# Shaping a minibinder against a lasso peptide biosynthesis B2 protein

The target was the lasso peptide biosynthesis B2 protein from Spirulina.

Target sequence: MTWGQKWRTLRGFSRQDWGWFCLAYGLLPVVAVLLQWGGLRRTQGLLARYPLPKVDRPIAVPRLAAMVMLADRYSRPWSNCLRRSLLLLYLLQRYRITASLKIGMRRHRGVMESHAWVEWQGKVLGDRADLVETYQVFQPFK

Starting minibinder: MKKKLSKKELEKYIKELIKALKKLGFPDKEVKEIVKKVEDYLEKSDDDQLDVFDAFIEIFKVN

Predicted complex (target, then binder):
């Protein structure tokens, strides 16, 4: 492996990757606070009413999802599937991309488990692909 | 008539539902609303074998 290849491997991220990661890292706490104060209904409404400025260019959607997932991972122990899903939708809105929030519940080994994720074009973004098959999707609010 | 599910079992499963909803990030007010709907559904149901999970899914399922 050449020195140039090692350098790219060591850096790991493009400028766009770093921009998405930093933006996500800064906005995750904002979404968390909104969820704590207003719950899911109000948070969804606020994010829809106050979008970021639009950007009209194609992007690698799975890459954006990966940066949001990574930012949430570095926010441990505050990591939360609902806040990162809402943030991902919010950032996708910037690129005029519509995706769906899914919230699921399952019975697993005698306990109830919950999870939230984003689907786009029939695929789970930035999370396990088997979520569609393992959780029962619900919608507690209209 | 109520299901044969004991009070102890019902309380246990309601606590599990509450825990799962809070882990998702729902505030206490929304959790209470959801739990009340599940409890009301179970009280009105004629199905003696219906449990908390099944009631929750039936009420809130996506078509």
């Amino acid at each position: 492996m050449t020195w140039g290849q090692k350098w790219r491997t060591l850096r790991g991220f493009s400028r766009q990757d770093w921009g998405w990661f930093c933006l996500a890292y800064g906005l995750l706490p904002v979404v968390a606070v909104l969820l704590q104060w207003g719950g899911l209904r109000r948070t969804q409404g606020l994010l829809a009413r106050y979008p970021l400025p639009k950007v009209d260019r194609p992007i690698a959607v799975p890459r954006l999802a990966a940066m949001v997932m990574l930012a949430d991972r570095y926010s441990r122990p505050w990591s939360n599937c609902l806040r990162r899903s809402l943030l991902l939708l919010y950032l996708l809105q910037r690129y005029r991309i519509t995706a769906s929030l899914k919230i699921g519940m399952r019975r697993h080994r005698g306990v109830m488990e919950s999870h939230a994720w984003v689907e786009w074009q029939g695929k789970v973004l930035g999370d396990r692909a088997d979520l569609v098959e393992t959780y029962q999707v619900f919608q507690p609010f209209k | 008539m109520k299901k044969k599910l004991s009070k102890k079992e019902l309380e246990k499963y309601i606590k599990e539902l509450i825990k799962a909803l809070k882990k998702l990030g729902f505030p206490d007010k929304e959790v209470k609303e959801i739990v009340k709907k599940v409890e009301d559904y179970l009280e009105k149901s004629d199905d003696d074998q219906l449990d908390v999970f099944d009631a929750f899914i039936e009420i809130f399922k996506v078509n």

All structures and binding calls here were computed, and none was measured.

## Helix 1, the tail and the target's strands

Step 1 was the swap E16W in the binder's first helix, where glutamate only grazed target G110, V111 and M112. The predicted binding call was no change, so the starting design remained the incumbent, the best so far. Tryptophan lay against target G110 and V111, but this peripheral contact apparently added little.

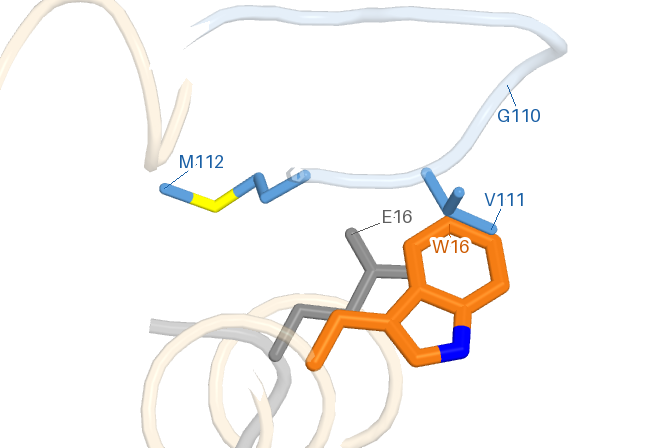
E16W beside target G110, V111 and M112, with the old side chain gray, the new one orange and the target's residues blue. These views use one predicted model apiece and draw its polar contacts as dashes; a bond that most other predictions lack is treated as absent in the text.

Step 2 made K61F in the binder's tail, where lysine just brushed target V137. The variant showed greatly reduced predicted binding and was dropped. It could not be placed on the target with confidence, and the lysine's slight contact did not explain so large an effect.

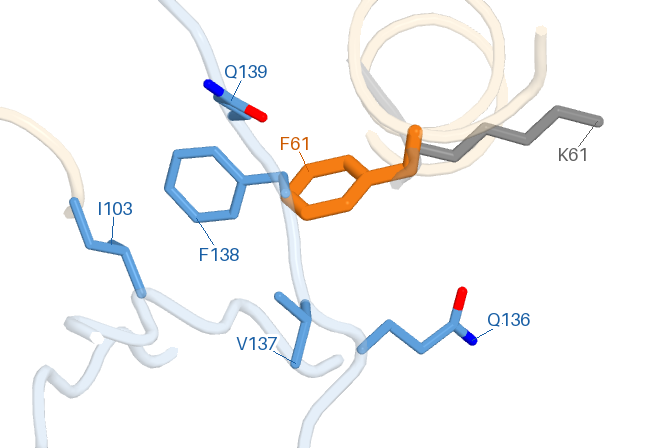
K61F laid onto the earlier design's pose, near target V137, F138 and Q139.

Step 3 combined L21Y+F56V. Binder L21 had hardly reached target M105, while binder F56 rested on M105 and F138. The binder bearing both swaps was predicted to engage the target far less tightly than the incumbent. Tyrosine reached target M105, F138 and P140, and valine kept only F138. Crowding by the tyrosine or a gap beside the valine could have been responsible.

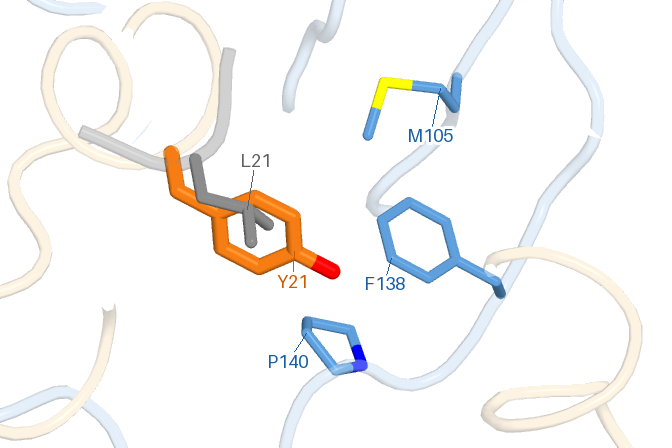
L21Y with target M105, F138 and P140.

Step 4 tried L24F in helix 1, where leucine nestled against target I103, S114, H115 and A116. Set against the incumbent, the variant's modelled binding was inferior. Phenylalanine kept those neighbours and added target C81 and L82, but binder F26 lost target F141. The ring may have been too bulky to fit without disturbing the adjacent loop.

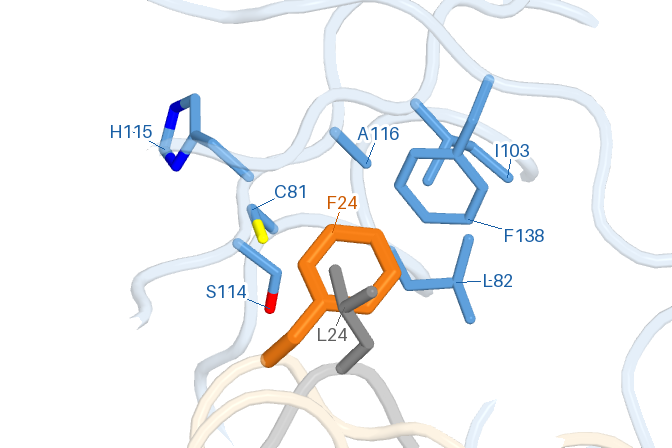
L24F among target C81, L82, I103, S114, H115 and A116.

Step 5 introduced L17F, replacing a leucine that leaned on target M112. The computed verdict was reduced binding. Phenylalanine touched target M105 as well as M112, so lost contact was not the apparent cause. A rigid ring perhaps fitted between the binder's helix and these methionines less well than leucine.

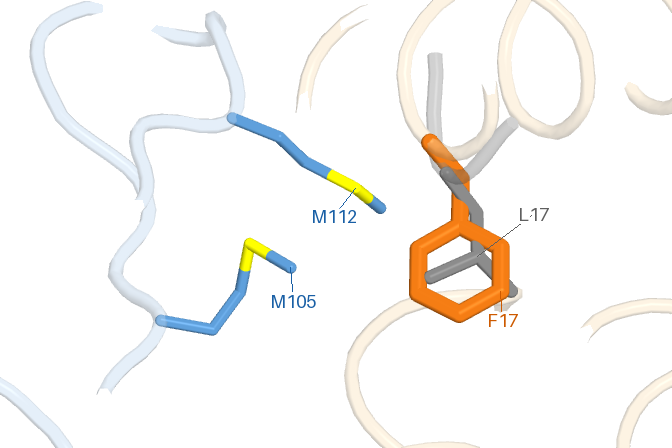
L17F with target M105 and M112.

## Around target G39 and M105

Step 6 made E30W in helix 2. The glutamate had touched target G39 and F141 and hydrogen-bonded to the backbone of target L40. The predicted call was no change, and the incumbent stayed. Tryptophan retained only F141, while binder F26 lost target L40 and F141. The large ring may have made up for the missing contacts.

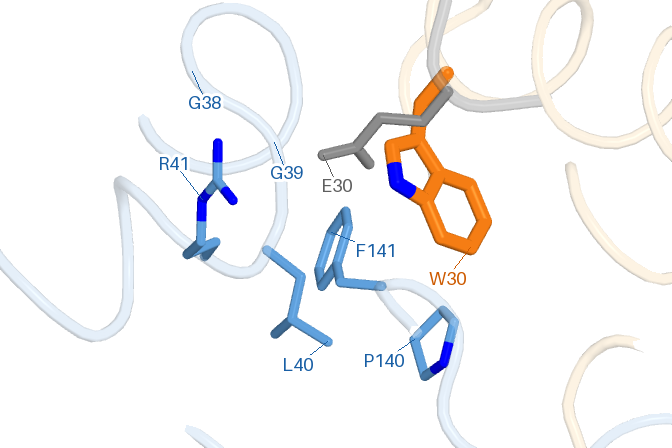
E30W near target G39, L40, R41 and F141.

Step 7 paired P27Q+F53Q. Binder P27 had sat on target G39, and binder F53, in helix 3, had spread across target M105, R106, R107, M112 and Q136. The variant showed sharply reduced binding in the prediction. Binder Q27 kept G39 and hydrogen-bonded to the backbone of target Q36, but binder Q53 made no stable contact. Losing the broad aromatic contact was the likelier cause, although removing proline could also have loosened the loop.

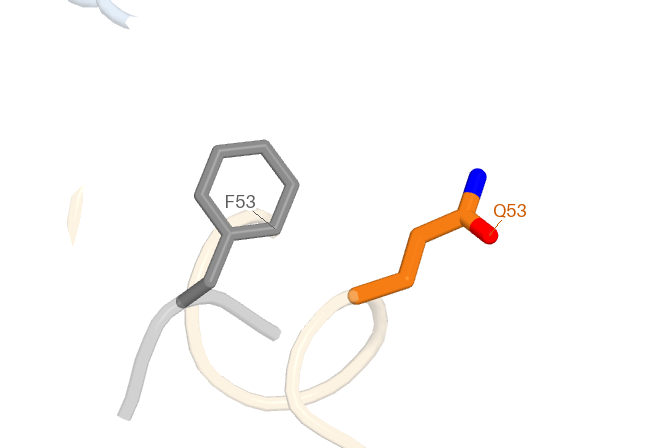
F53Q with the earlier binder laid onto the new pose, where no target residue is near enough to be drawn.

Step 8 combined E16M+L21R. Binder E16 had skimmed target G110, V111 and M112, and binder L21 had skimmed M105. This binder was expected to engage the target much less tightly than the incumbent. No reliable pose emerged. A charged arginine facing nonpolar surface was a plausible culprit, especially as position 16 had tolerated tryptophan, but neither swap was tested alone.

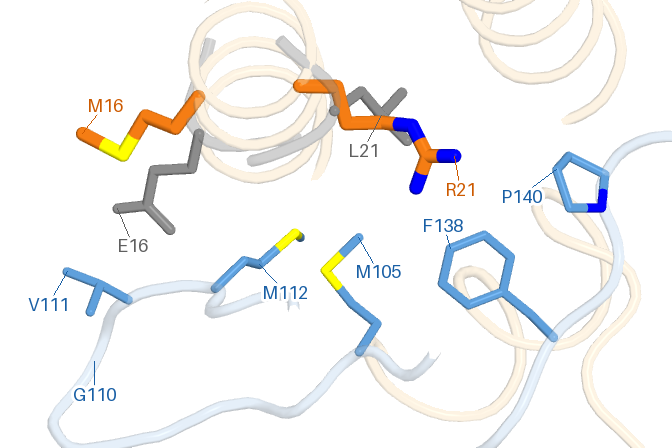
E16M+L21R laid onto the earlier design's pose, near target M105, G110, V111, M112, F138 and P140.

Step 9 tested L24H+E30I. Binder L24 had contacted target I103, S114, H115 and A116, while binder E30 had met target G39, F141 and the L40 backbone. Compared with the incumbent, predicted binding was far inferior. Histidine kept the leucine's neighbours, added target L82 and hydrogen-bonded to S114, whereas isoleucine scarcely reached F141. A ring at position 24 again looked unsuitable, though the withdrawal at position 30 may have contributed.

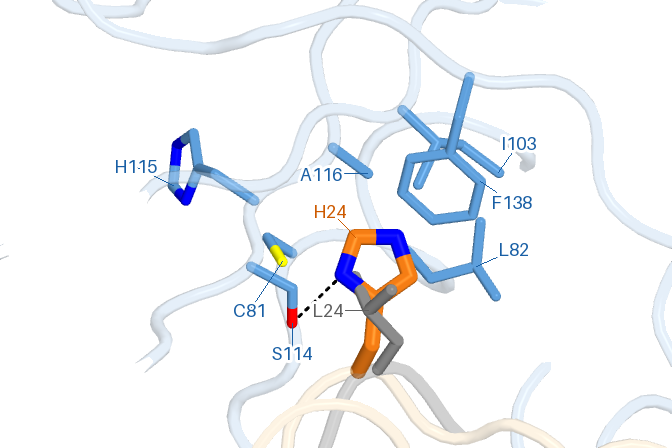
L24H among target L82, I103, S114, H115 and A116.

## The target's C-terminal loop and the pocket by H115

Step 10 joined I34L+F60N. Binder I34 had touched target P140. Binder F60 had covered target F138, Q139 and P140, with a backbone-to-backbone hydrogen bond to Q139. The computed verdict was improved binding, and this variant became the incumbent.

Leucine reached target F141 as well as P140, while asparagine kept F138 and the backbone bond. Leucine branches farther from the backbone than isoleucine and may have suited this nonpolar patch better. This step alone could not divide the credit between the swaps.

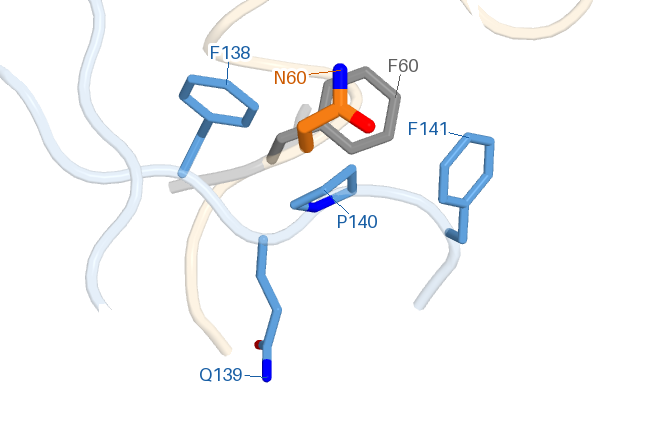
F60N beside target F138, Q139, P140 and F141.

Step 11 made L24I. In the new incumbent, this leucine touched target L82, I103, S114, H115 and A116, and its backbone hydrogen-bonded to that of L82. The predicted binding call was a gain, so L24I was carried forward with I34L+F60N. Isoleucine kept the backbone bond and settled against target C81, S114 and H115. Taken with the phenylalanine and histidine variants, this suggested that a compact aliphatic shape mattered more here than wide reach.

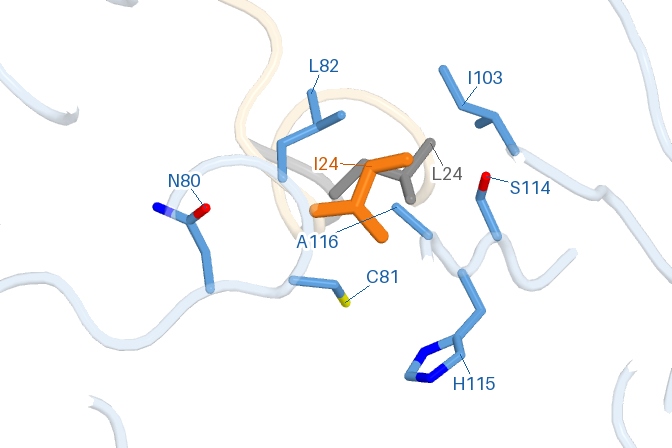
L24I with target C81, L82, I103, S114, H115 and A116.

Step 12 tried V62D in the tail, where valine lay on target V137 and F138. The variant showed reduced modelled binding and was discarded. Aspartate left both residues and touched target Q139 instead. A carboxylate is costly to strip of water, which probably made it a poor partner for that hydrophobic patch.

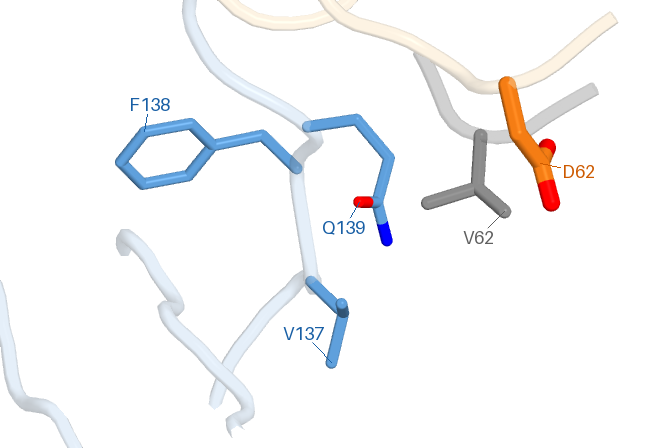
V62D near target V137, F138 and Q139.

Step 13 applied L17F to the updated incumbent, whose leucine still rested on target M112. The resulting binder was predicted to engage the target far less tightly. As in step 5, the ring touched both M105 and M112 of the target. The contacts did not explain the larger penalty, but leucine was favored in both backgrounds.

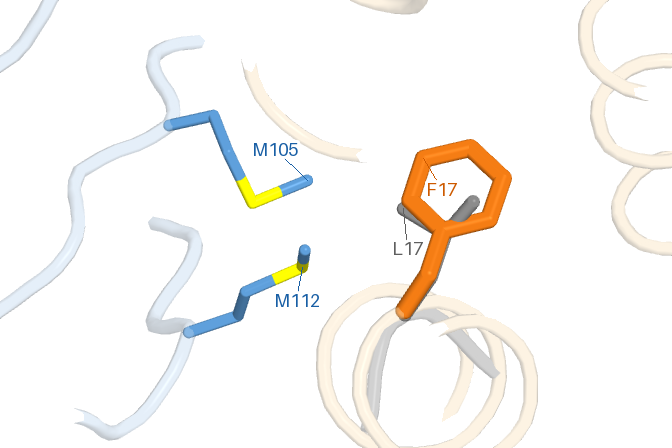
L17F against target M105 and M112.

Step 14 was N60S. The asparagine had touched target F138 and shared a backbone hydrogen bond with target Q139. Against the incumbent, the variant's computed binding was inferior. Serine preserved both interactions, so the contacts offered no clear reason. It may have been too small to support the end of helix 3 as asparagine did.

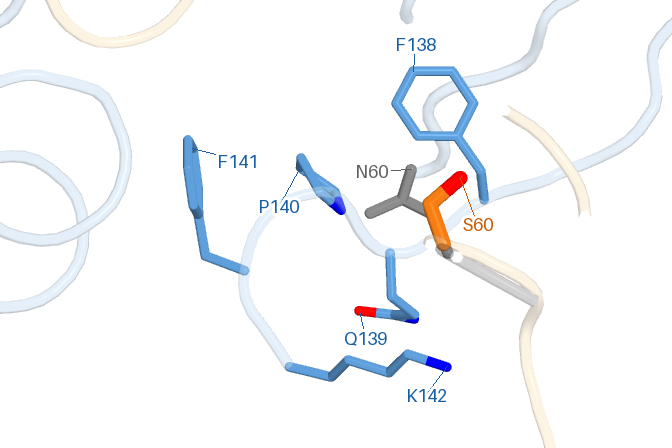
N60S beside target F138, Q139 and P140.

## Target R107, R41 and their nonpolar neighbours

Step 15 made D54Q, replacing an aspartate that formed a salt bridge with target R107. The predicted verdict was unchanged binding, and the swap was not kept. Glutamine had no lasting contact with the target. The bridge was probably dispensable because binder D51 also paired with R107, and because exposed salt bridges often contribute little.

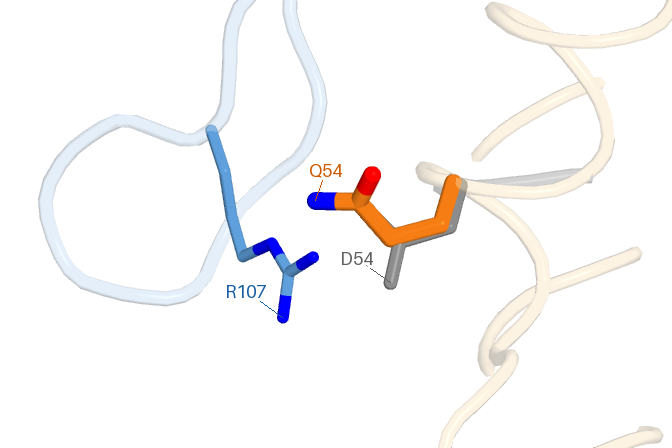
D54Q beside target R107.

Step 16 combined E30D+L34I. In the incumbent, binder E30 touched target G39, L40 and F141, hydrogen-bonded to the L40 and R41 backbones, and formed a salt bridge with R41. Binder L34 lay on target P140 and F141. The modelled binding call was a loss. Aspartate kept G39, F141 and the bond to L40 but let go of R41, as did binder E33, while isoleucine lost P140. Either the broken charge pairs or the thinner packing could have been to blame.

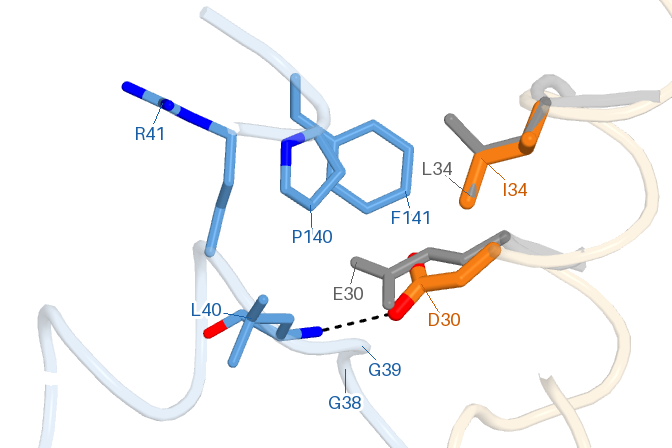
E30D+L34I with target G39, L40, R41, P140 and F141.

Step 17 tested F56V alone, removing the ring that spanned target M105 and F138. The variant showed reduced predicted binding. Valine reached only F138, and binder L17 and L21 lost target M112 and M105, respectively. The ring thus appeared to hold a wider hydrophobic cluster together, and its removal probably accounted for part of the loss in step 3.

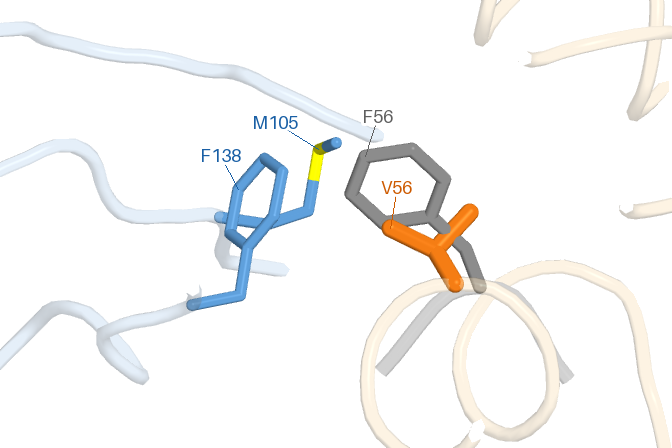
F56V with target M105 and F138.

Step 18 isolated E30D, shortening the glutamate that met target G39, L40, R41 and F141. This binder was expected to engage the target about as tightly as the incumbent, which was retained. Aspartate again kept G39, F141 and the L40 backbone bond, and the salt bridges from binder positions 30 and 33 to target R41 again disappeared. Those bridges therefore seemed optional. The comparison pointed to L34I as the main cause of the loss in step 16, and supported a role for leucine in step 10.

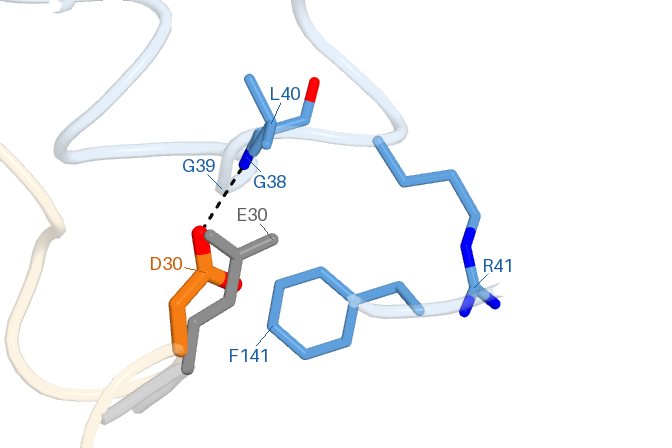
E30D near target G39, L40, R41 and F141.

Step 19 paired E16D+F53Y. Binder E16 had only brushed target G110, V111 and M112, while binder F53 had covered target M105, R106, R107, M112 and Q136. Set against the incumbent, the variant's predicted binding was essentially indistinguishable, and it was not adopted. Aspartate remained as marginal as glutamate. Tyrosine gave up Q136, kept the other neighbours and hydrogen-bonded to the M105 backbone. Unlike glutamine, it preserved the aromatic ring, which was probably what this site needed.

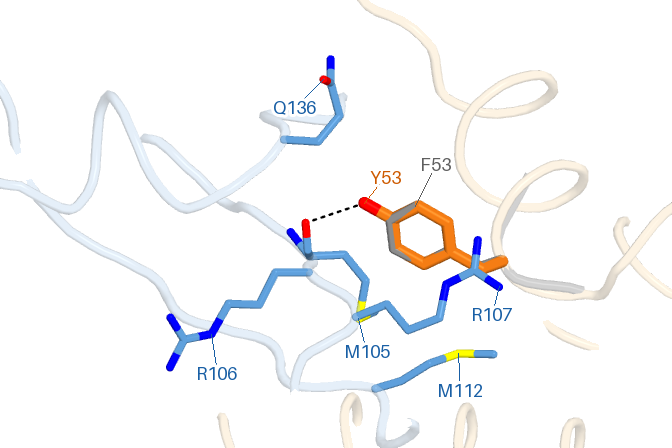
F53Y with target M105, R106, R107, M112 and Q136.

## What the target wanted

The best design was the incumbent from step 11, carrying L24I+I34L+F60N. Its predicted binding was far better than that of the starting design, and its interface was modelled with confidence.

Final sequence: MKKKLSKKELEKYIKELIKALKKIGFPDKEVKELVKKVEDYLEKSDDDQLDVFDAFIEINKVN

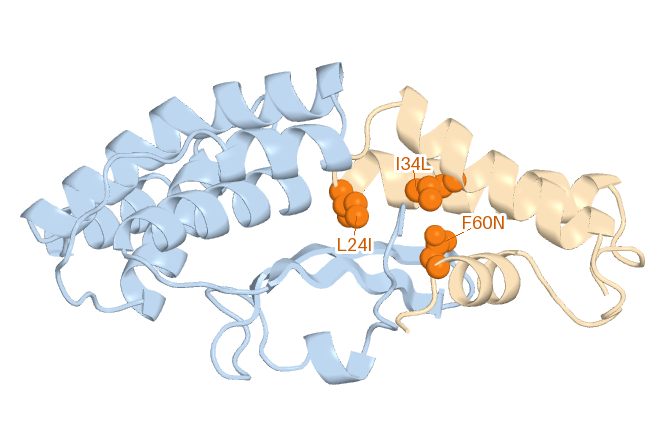
The whole final complex, with the target pale blue, the binder pale orange and the side chains that differ from the start shown as orange spheres.

The predictions favored a well-fitted hydrophobic face, with aromatic rings in particular places. Binder position 56 suited phenylalanine across target M105 and F138, and position 53 suited phenylalanine or tyrosine over target M105, R107 and M112. Binder F26 also covered target L40, L82, I103, P140 and F141, although it was never swapped.

Elsewhere the predictions preferred aliphatic side chains: leucine at binder position 17 against target M112, isoleucine at 24 beside target C81 and H115, leucine at 34 on target P140 and F141, and valine at 62 on target V137 and F138. At binder position 60, asparagine was preferred to serine, and its backbone bonded to target Q139.

Binder positions 16, 30 and 54 tolerated some substitutions, and the tested salt bridges to target R41 and R107 appeared to add little. The predictions argued against rings at binder positions 17, 24 and 61, a small side chain at 56 and an acid at 62. Tyrosine or arginine at 21 and glutamine at 53 were also suspect, though they were seen only in paired swaps.